Client: My target is Head protein: MAKKLKVVIVTPQIEKNLSWVALQGTNDIYGHKYLLTDDGKKHEIIGRATQSVEANKKKIVDLLIKGKFDYSSAELV

The starting antibody Fv is: VH: QVQLVQSGAEVKKPGSSVKVSCKASGGIFSDYNIHWVRQAPGQGLEWMGIIFVNDDYPYYNQRFKGRVTITADESTSTAYMELSSLRSEDTAVYYCARWPIVKESDDDEPVWGQGTLVTVSS VL: DIVMTQTPLSLSVTPGQPASISCRSSQSLLYVKGSNRLHWYLQKPGQSPQLLIYEASNRASGVPDRFSGSGSGTDFTLKISRVEAEDVGVYYCMQTLQFPRTFGQGTKLEIK

Here is the predicted structure of the unmutated complex.
């Protein structure tokens, strides 16, 4: 089941029209291919930052997706 | 624990290509991002790019503008960096590194390969 | 690109004396919840770089407590309270806030 996770920050990577999306609420980032947003869109994950120890304690994961990301929550699917 | 072992030193002519390998042991290979960093003799560190192994997606420093190709082979737990159109300025030690990961678990420990000297002589 | 500027580029220190190295970034490295995406590495002669300090102020495993990091945003400092012979090498700051990852120029520490 996909849990709706809070988007903590979105950091644009301007050079390639990419966005780093920081999600809070899980440390389980492997085995998922998309962020599913409330509008029903699937946003392909094209990179996963290795989680720092501090991020792990806070259950924050950093995911790279194509394009802009202007959402406050998403599900890992 | 986790180790990165790189291929041996190479001597190349200008205009040719070099492909450096980086074999990982320990841990689950697809859980890592592998970076490539080089260091010209007597110079500082220069980040070349990354492969997001789980996603099979490379991202390159634009300074190398199409000359660098980074790949990973999960079946052999090996990452590769290929640099084409070599120039004398590309003479450097090339390092692979598992993300310089801050640690409070075993999987977060930063790991660097031993380095591979590539000499480009005219 | 985020430009990382280290000062000084070279230090010569009498054993037992303190040392201080500054790193400035061209933009803030502050990330979520007060985290700074700034790290310090030491490259001892003939070796690969090794992590000393992560996220501005946290010592990596096995790093002696004479090493400390401080700062936030754009200004960061690495301090060695009592320099020992084994501390010789080149110290680099590195940012991981965005791509490309960038390093400072390095600070060579020598024993006087």
């Amino acid at each position: 089941m996909a849990k709706k996770l809070k988007v903590v920050i979105v950091t644009p990577q301007i050079e390639k029209n990419l966005s780093w999306v920081a999600l809070q609420g899980t440390n389980d980032i492997y085995g998922h291919k998309y962020l599913l947003t409330d509008d029903g869109k699937k946003h392909e994950i094209i990179g996963r930052a290795t989680q720092s120890v501090e991020a792990n304690k806070k259950k924050i994961v950093d995911l790279l997706i194509k394009g802009k990301f202007d959402y406050s929550s998403a599900e890992l699917v | 624990q986790v180790q990165l072992v790189q291929s041996g030193a190479e001597v190349k002519k200008p205009g040719s290509s070099v492909k450096v390998s980086c074999k990982a042991s320990g841990g689950i290979f697809s859980d890592y991002n592998i970076h490539w960093v080089r260091q010209a003799p007597g110079q500082g560190l220069e980040w070349m790019g990354i492969i997001f192994v789980n996603d099979d997606y490379p991202y390159y420093n634009q300074r190398f503008k199409g000359r660098v190709t980074i790949t990973a082979d999960e079946s052999t737990s090996t990452a590769y960096m290929e640099l084409s159109s070599l120039r004398s300025e590309d003479t450097a030690v090339y390092y692979c590194a598992r993300w310089p990961i801050v640690k409070e678990s075993d999987d977060d420990e930063p790991v660097w390969g031993q380095g591979t000297l590539v000499t480009v002589s005219s | 690109d985020i430009v990382m500027t280290q000062t000084p580029l070279s230090l010569s220190v009498t054993p037992g004396q303190p040392a201080s190295i500054s790193c400035r970034s061209s933009q803030s490295l502050l990330y979520v919840k007060g985290s700074n995406r700034l790290h310090w590495y030491l490259q001892k002669p003939g070796q690969s770089p090794q992590l000393l300090i992560y996220e501005a102020s946290n010592r990596a495993s096995g790093v002696p407590d004479r090493f400390s990091g401080s700062g936030s945003g754009t200004d960061f400092t690495l301090k060695i309270s009592r320099v020992e012979a084994e501390d010789v090498g080149v110290y680099y700051c590195m940012q991981t806030l965005q791509f490309p990852r960038t390093f400072g120029q390095g600070t060579k520490l020598e024993i006087k």

Where do they meet?

Consultant: All structures and binding effects here are model predictions, not laboratory measurements. Numbering runs sequentially along each chain. The heavy chain covers target Y30, W20 and the stretch from I46 to T50. The light chain reaches target I9, Q13, S52 and D62.

Client: What happens with heavy W99E, in CDR-H3?

Consultant: The tryptophan rests against target T50. The swap is predicted to be beneficial, and this variant becomes the working design. The glutamate has no steady contact here, but heavy V102 now meets target Y30, so removing bulk may let the loop settle.

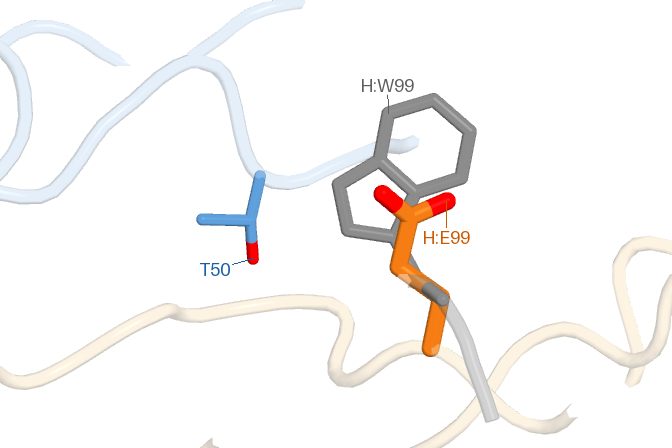
Heavy W99E beside target T50, with the old side chain gray, the new one orange and target residues blue. These views use one predicted model apiece and draw its polar contacts as dashes; a bond that most other predictions lack is treated as absent in the text.

Client: And heavy K103P with light Y54F?

Consultant: Heavy K103 hydrogen-bonds to target T50 through its backbone, while light Y54, in the framework, grazes target V53. The pair is predicted to be neutral and is not kept. Proline lies along target Q51 to V53 and phenylalanine meets S52, with no evident net benefit.

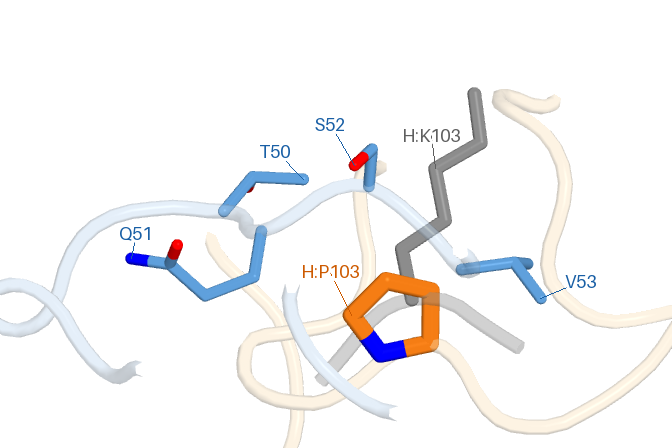
Heavy K103P with target T50 to V53.

Client: What about light E55H, in CDR-L2?

Consultant: The glutamate hydrogen-bonds to target S52 and the backbone of V53. Predicted affinity falls sharply, so the glutamate stays. No reliable binding arrangement emerges; histidine probably cannot reproduce the carboxylate's hydrogen bonds.

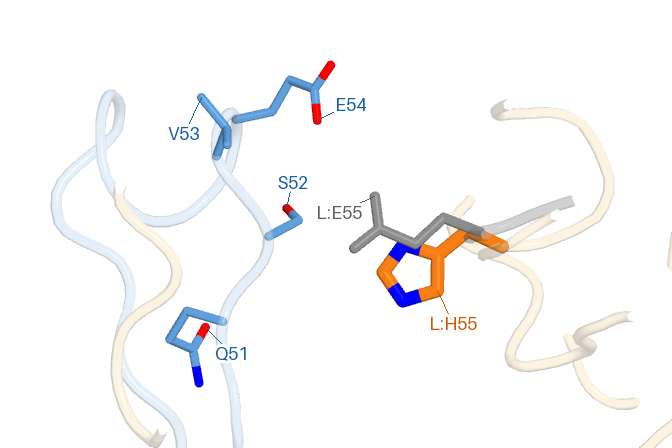
Light E55H with target Q51 to E54.

Client: Suppose light E55L comes with heavy F52P?

Consultant: Light E55 makes those same bonds, and heavy F52, in CDR-H2, lies against target W20, G47 and L64. This variant is expected to be a far weaker binder and is set aside. Its placement is too uncertain to read contacts from, and either swap could be responsible.

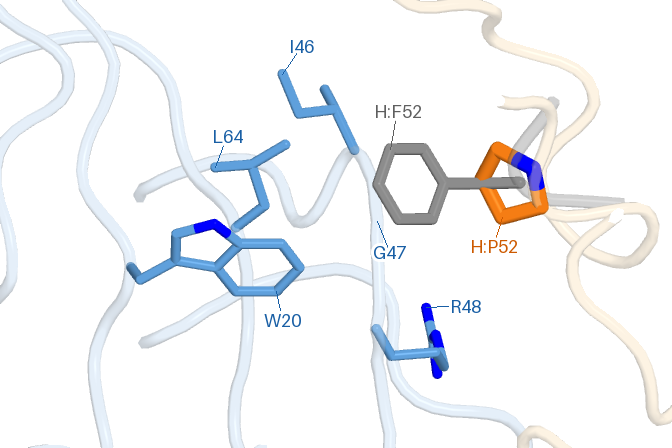
Heavy F52P, overlaid on the earlier design's pose, with target W20, G47 and L64.

Client: How does light K33A fare?

Consultant: This CDR-L1 lysine has no consistent partner. Predicted affinity rises, and the working design takes the alanine. It sits against target K58, suggesting that removing a positive charge relieves repulsion.

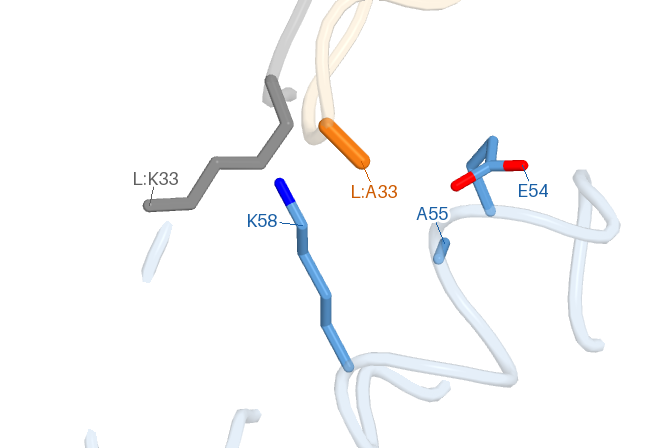
Light K33A with target E54, A55 and K58.

Client: And light R37L, in the same loop?

Consultant: The arginine touches and hydrogen-bonds to target Q51. The variant is expected to be a stronger binder and is carried forward. Leucine only brushes target S52, so the benefit may be indirect: heavy N33, for example, gains a hydrogen bond to target T50.

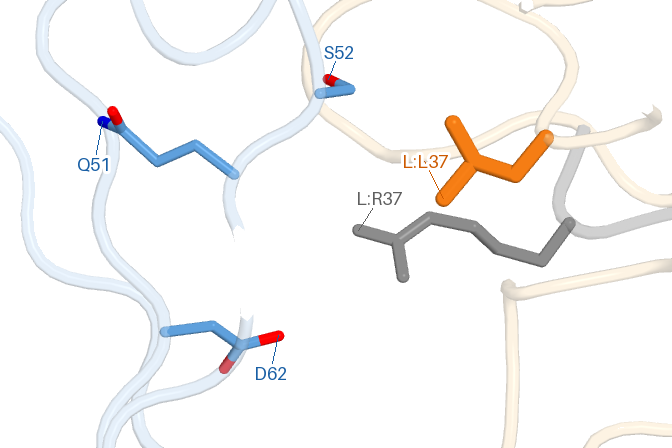
Light R37L with target Q51, S52 and D62.

Client: What of heavy N33Q plus light Y54D?

Consultant: Heavy N33, in CDR-H1, hydrogen-bonds to target T50 and the R48 backbone; light Y54 now leans on target V53. The pair is predicted to be deleterious and is dropped. Glutamine merely skims target R48 and A49, and aspartate finds no lasting contact. Either loss could matter.

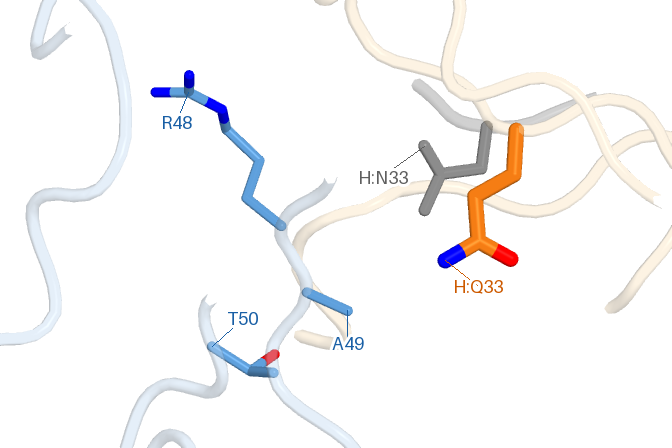
Heavy N33Q with target R48, A49 and T50.

Client: How about heavy D31N with heavy D55P?

Consultant: Heavy D31, in CDR-H1, contacts target Y30. Heavy D55, in CDR-H2, runs along target I46 to R48 and forms a salt bridge with that arginine. Predicted affinity is about level, so neither swap is kept. Asparagine still meets target Y30, while proline retains only I46. New hydrogen bonds from heavy N54 may compensate.

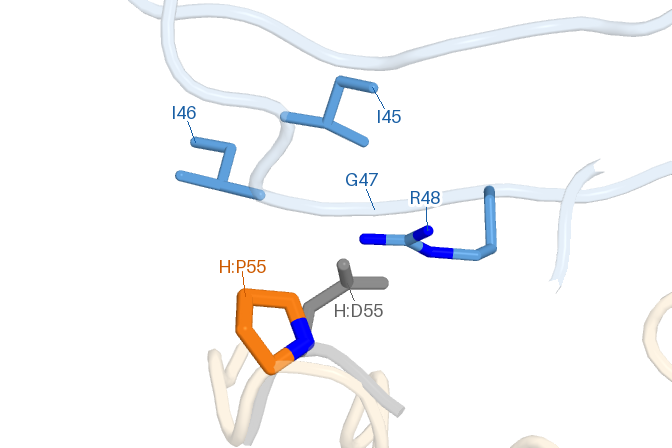
Heavy D55P with target I45 to R48.

Client: And heavy F52S with heavy V102A?

Consultant: The phenylalanine covers target W20, G47 and R48, and the valine touches target I29 and Y30. Predicted affinity falls steeply, and the working design stands. There is no trustworthy pose to inspect. Both swaps remove hydrophobic surface, a plausible cause, but their effects cannot be separated.

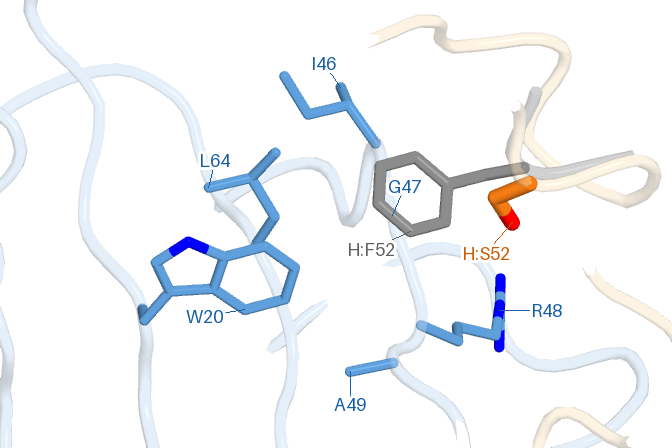
Heavy F52S, overlaid on the earlier design's pose, with target W20, G47 and R48.

Client: What does heavy K103T do?

Consultant: The lysine now lies against target Q51, S52, V53 and N56, with its backbone bonding to Q51 and N56. The swap is predicted to be neutral, and lysine stays. Threonine preserves those bonds, so the main chain probably matters more here than the charge.

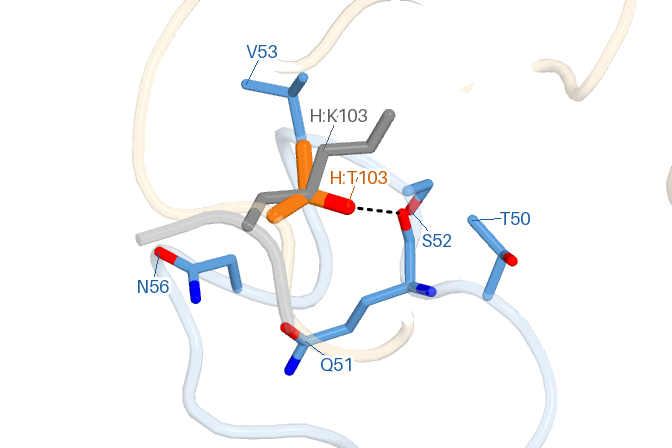
Heavy K103T with target Q51, S52, V53 and N56.

Client: And light F99L, in CDR-L3?

Consultant: The phenylalanine rests on target W20. Predicted affinity rises, and leucine joins the working design. It gives up that contact, but its backbone hydrogen-bonds to target Q13, which heavy Y59 also presses against. The smaller side chain may let this edge fit more closely.

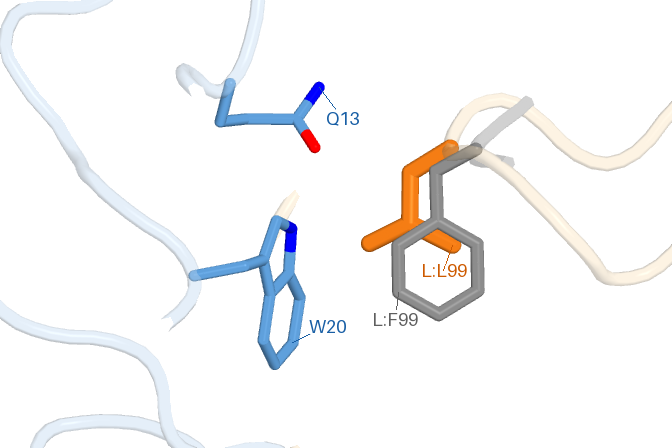
Light F99L with target Q13 and W20.

Client: What about heavy N54L, in CDR-H2?

Consultant: The asparagine touches and hydrogen-bonds to target R48. The variant is expected to bind about equally well and is not adopted. Leucine nestles against target Y30 and R48, perhaps trading a hydrogen bond for packing of similar value.

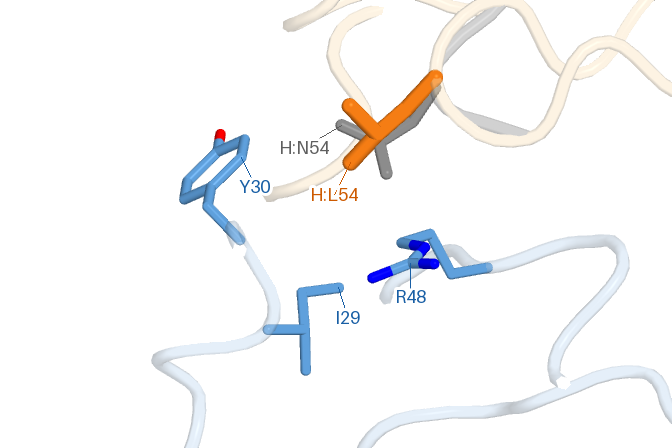
Heavy N54L with target I29, Y30 and R48.

Client: And heavy N54L together with heavy D31R?

Consultant: Heavy N54 bonds to target R48 as before; heavy D31 touches target Y30 and bonds to it through its own backbone. The pair is predicted to be beneficial, and both are kept. Both new residues contact target Y30, while heavy D55 reaches target I45 and heavy V102 reaches target N27. Since leucine alone looks neutral, arginine probably supplies the gain, though it may need leucine beside it.

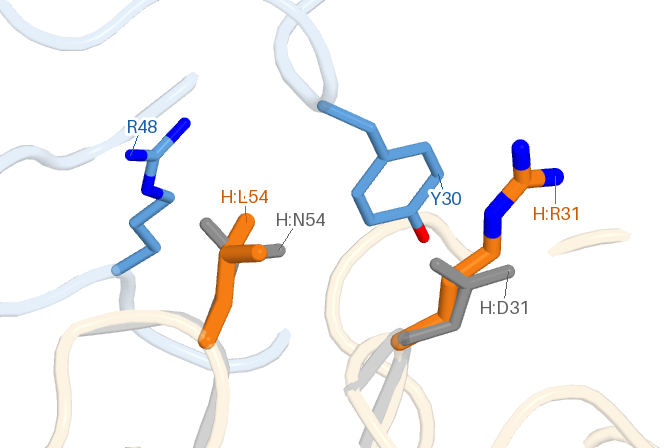
Heavy N54L and D31R with target Y30 and R48.

Client: What follows from heavy L54M?

Consultant: The leucine contacts target Y30 and R48. Predicted affinity hardly moves, so leucine remains. Methionine has the same partners, suggesting that exact shape matters little here.

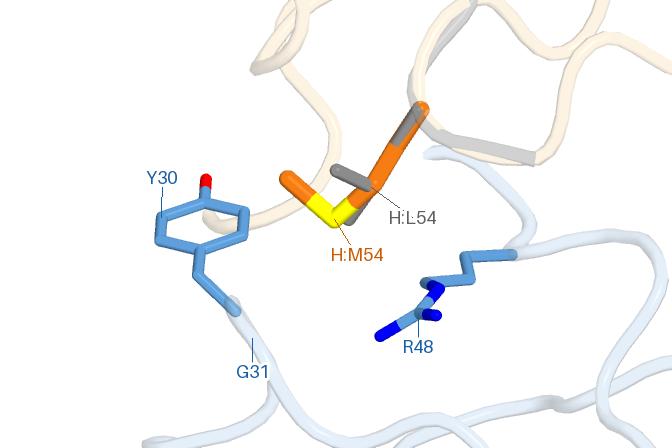
Heavy L54M with target Y30, G31 and R48.

Client: And heavy I101V, in CDR-H3?

Consultant: The isoleucine touches target Y30 and R48 and shares a backbone hydrogen bond with Q51. The swap is predicted to be neutral and is left out. Valine keeps all of this, so the extra carbon seems dispensable.

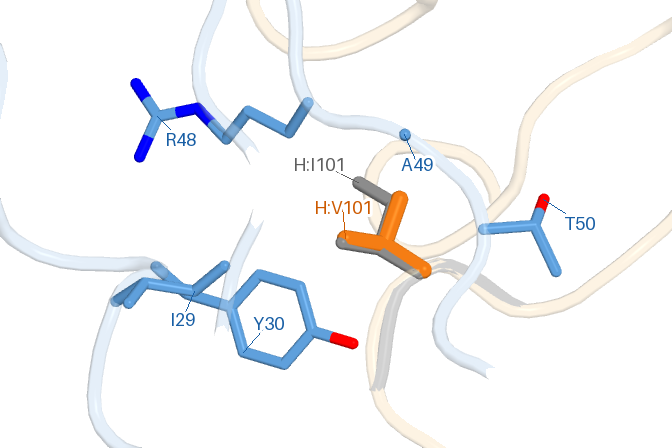
Heavy I101V with target Y30, R48 and T50.

Client: How does light S35T compare?

Consultant: This CDR-L1 serine lightly brushes target S52 and E54. The variant is expected to be a weaker binder, so serine stays. Threonine hydrogen-bonds to target S52 and meets E54, yet heavy F52 and D55 lose packing against target R48. A local gain may be disturbing the fit elsewhere.

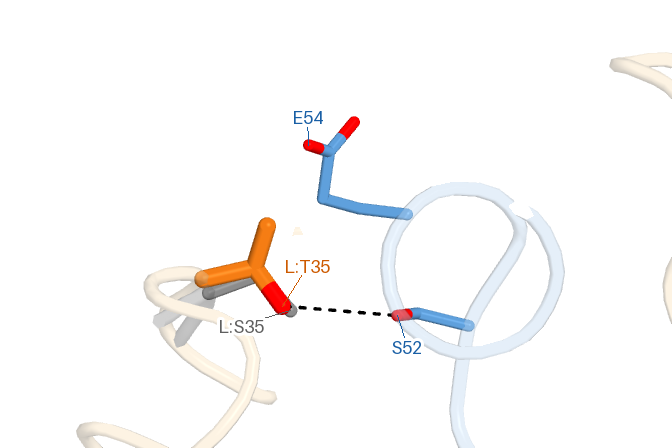
Light S35T with target S52 and E54.

Client: What about heavy D55Y?

Consultant: The aspartate spans target I45 to R48 and pairs with the arginine's charge. Predicted affinity falls, and the swap is not kept. Tyrosine retains target I45 to G47 but loses R48. The missing salt bridge may contribute, but the neutral variant containing heavy D55P lacks it too, so bulk or a lack of compensating bonds may also matter.

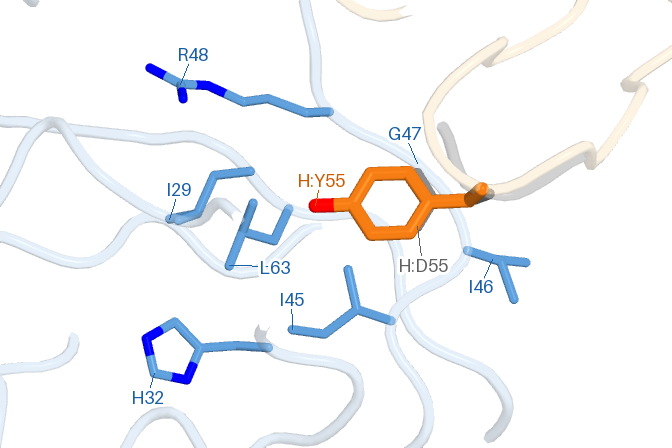
Heavy D55Y with target I45 to R48.

Client: Which design comes out best overall?

Consultant: The one carrying heavy D31R, N54L and W99E with light K33A, R37L and F99L. Its interface is confidently modelled, and it is expected to be a far stronger binder than the start.

Its sequence is: VH: QVQLVQSGAEVKKPGSSVKVSCKASGGIFSRYNIHWVRQAPGQGLEWMGIIFVLDDYPYYNQRFKGRVTITADESTSTAYMELSSLRSEDTAVYYCAREPIVKESDDDEPVWGQGTLVTVSS VL: DIVMTQTPLSLSVTPGQPASISCRSSQSLLYVAGSNLLHWYLQKPGQSPQLLIYEASNRASGVPDRFSGSGSGTDFTLKISRVEAEDVGVYYCMQTLQLPRTFGQGTKLEIK

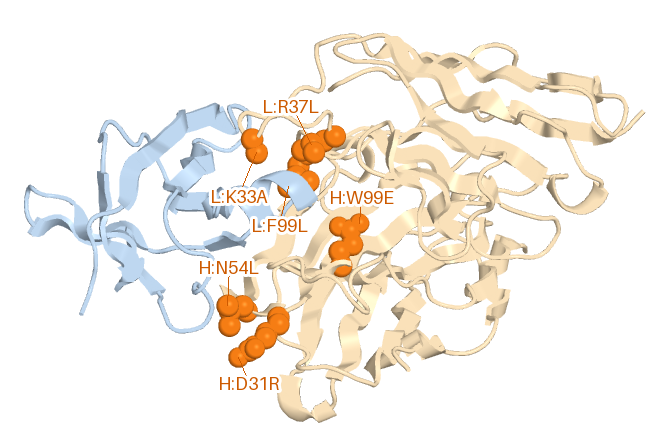
The whole final complex, with the target pale blue, the binder pale orange and side chains that differ from the start as orange spheres.

Client: So what does this target want from a binder?

Consultant: The predictions favor an aromatic ring at heavy 52 against target W20, and aspartate at heavy 55 beside target R48. Around target Y30, they favor arginine at heavy 31 alongside hydrophobic residues at heavy 54, 101 and 102. Target R48 to N56 offers hydrogen bonds, supplied in the best design by heavy N33, heavy E99, the CDR-H3 backbone and light E55. Heavy 54, 101 and 103 tolerate some variation.

On the light chain, the predictions prefer alanine at 33 and leucine at 37 over positive charges, serine over threonine at 35, and leucine over phenylalanine at 99. They argue against bulky aromatics at heavy 55 or 99, and most strongly against replacing light E55. Heavy F52 also looks worth preserving, though that evidence comes only from paired swaps.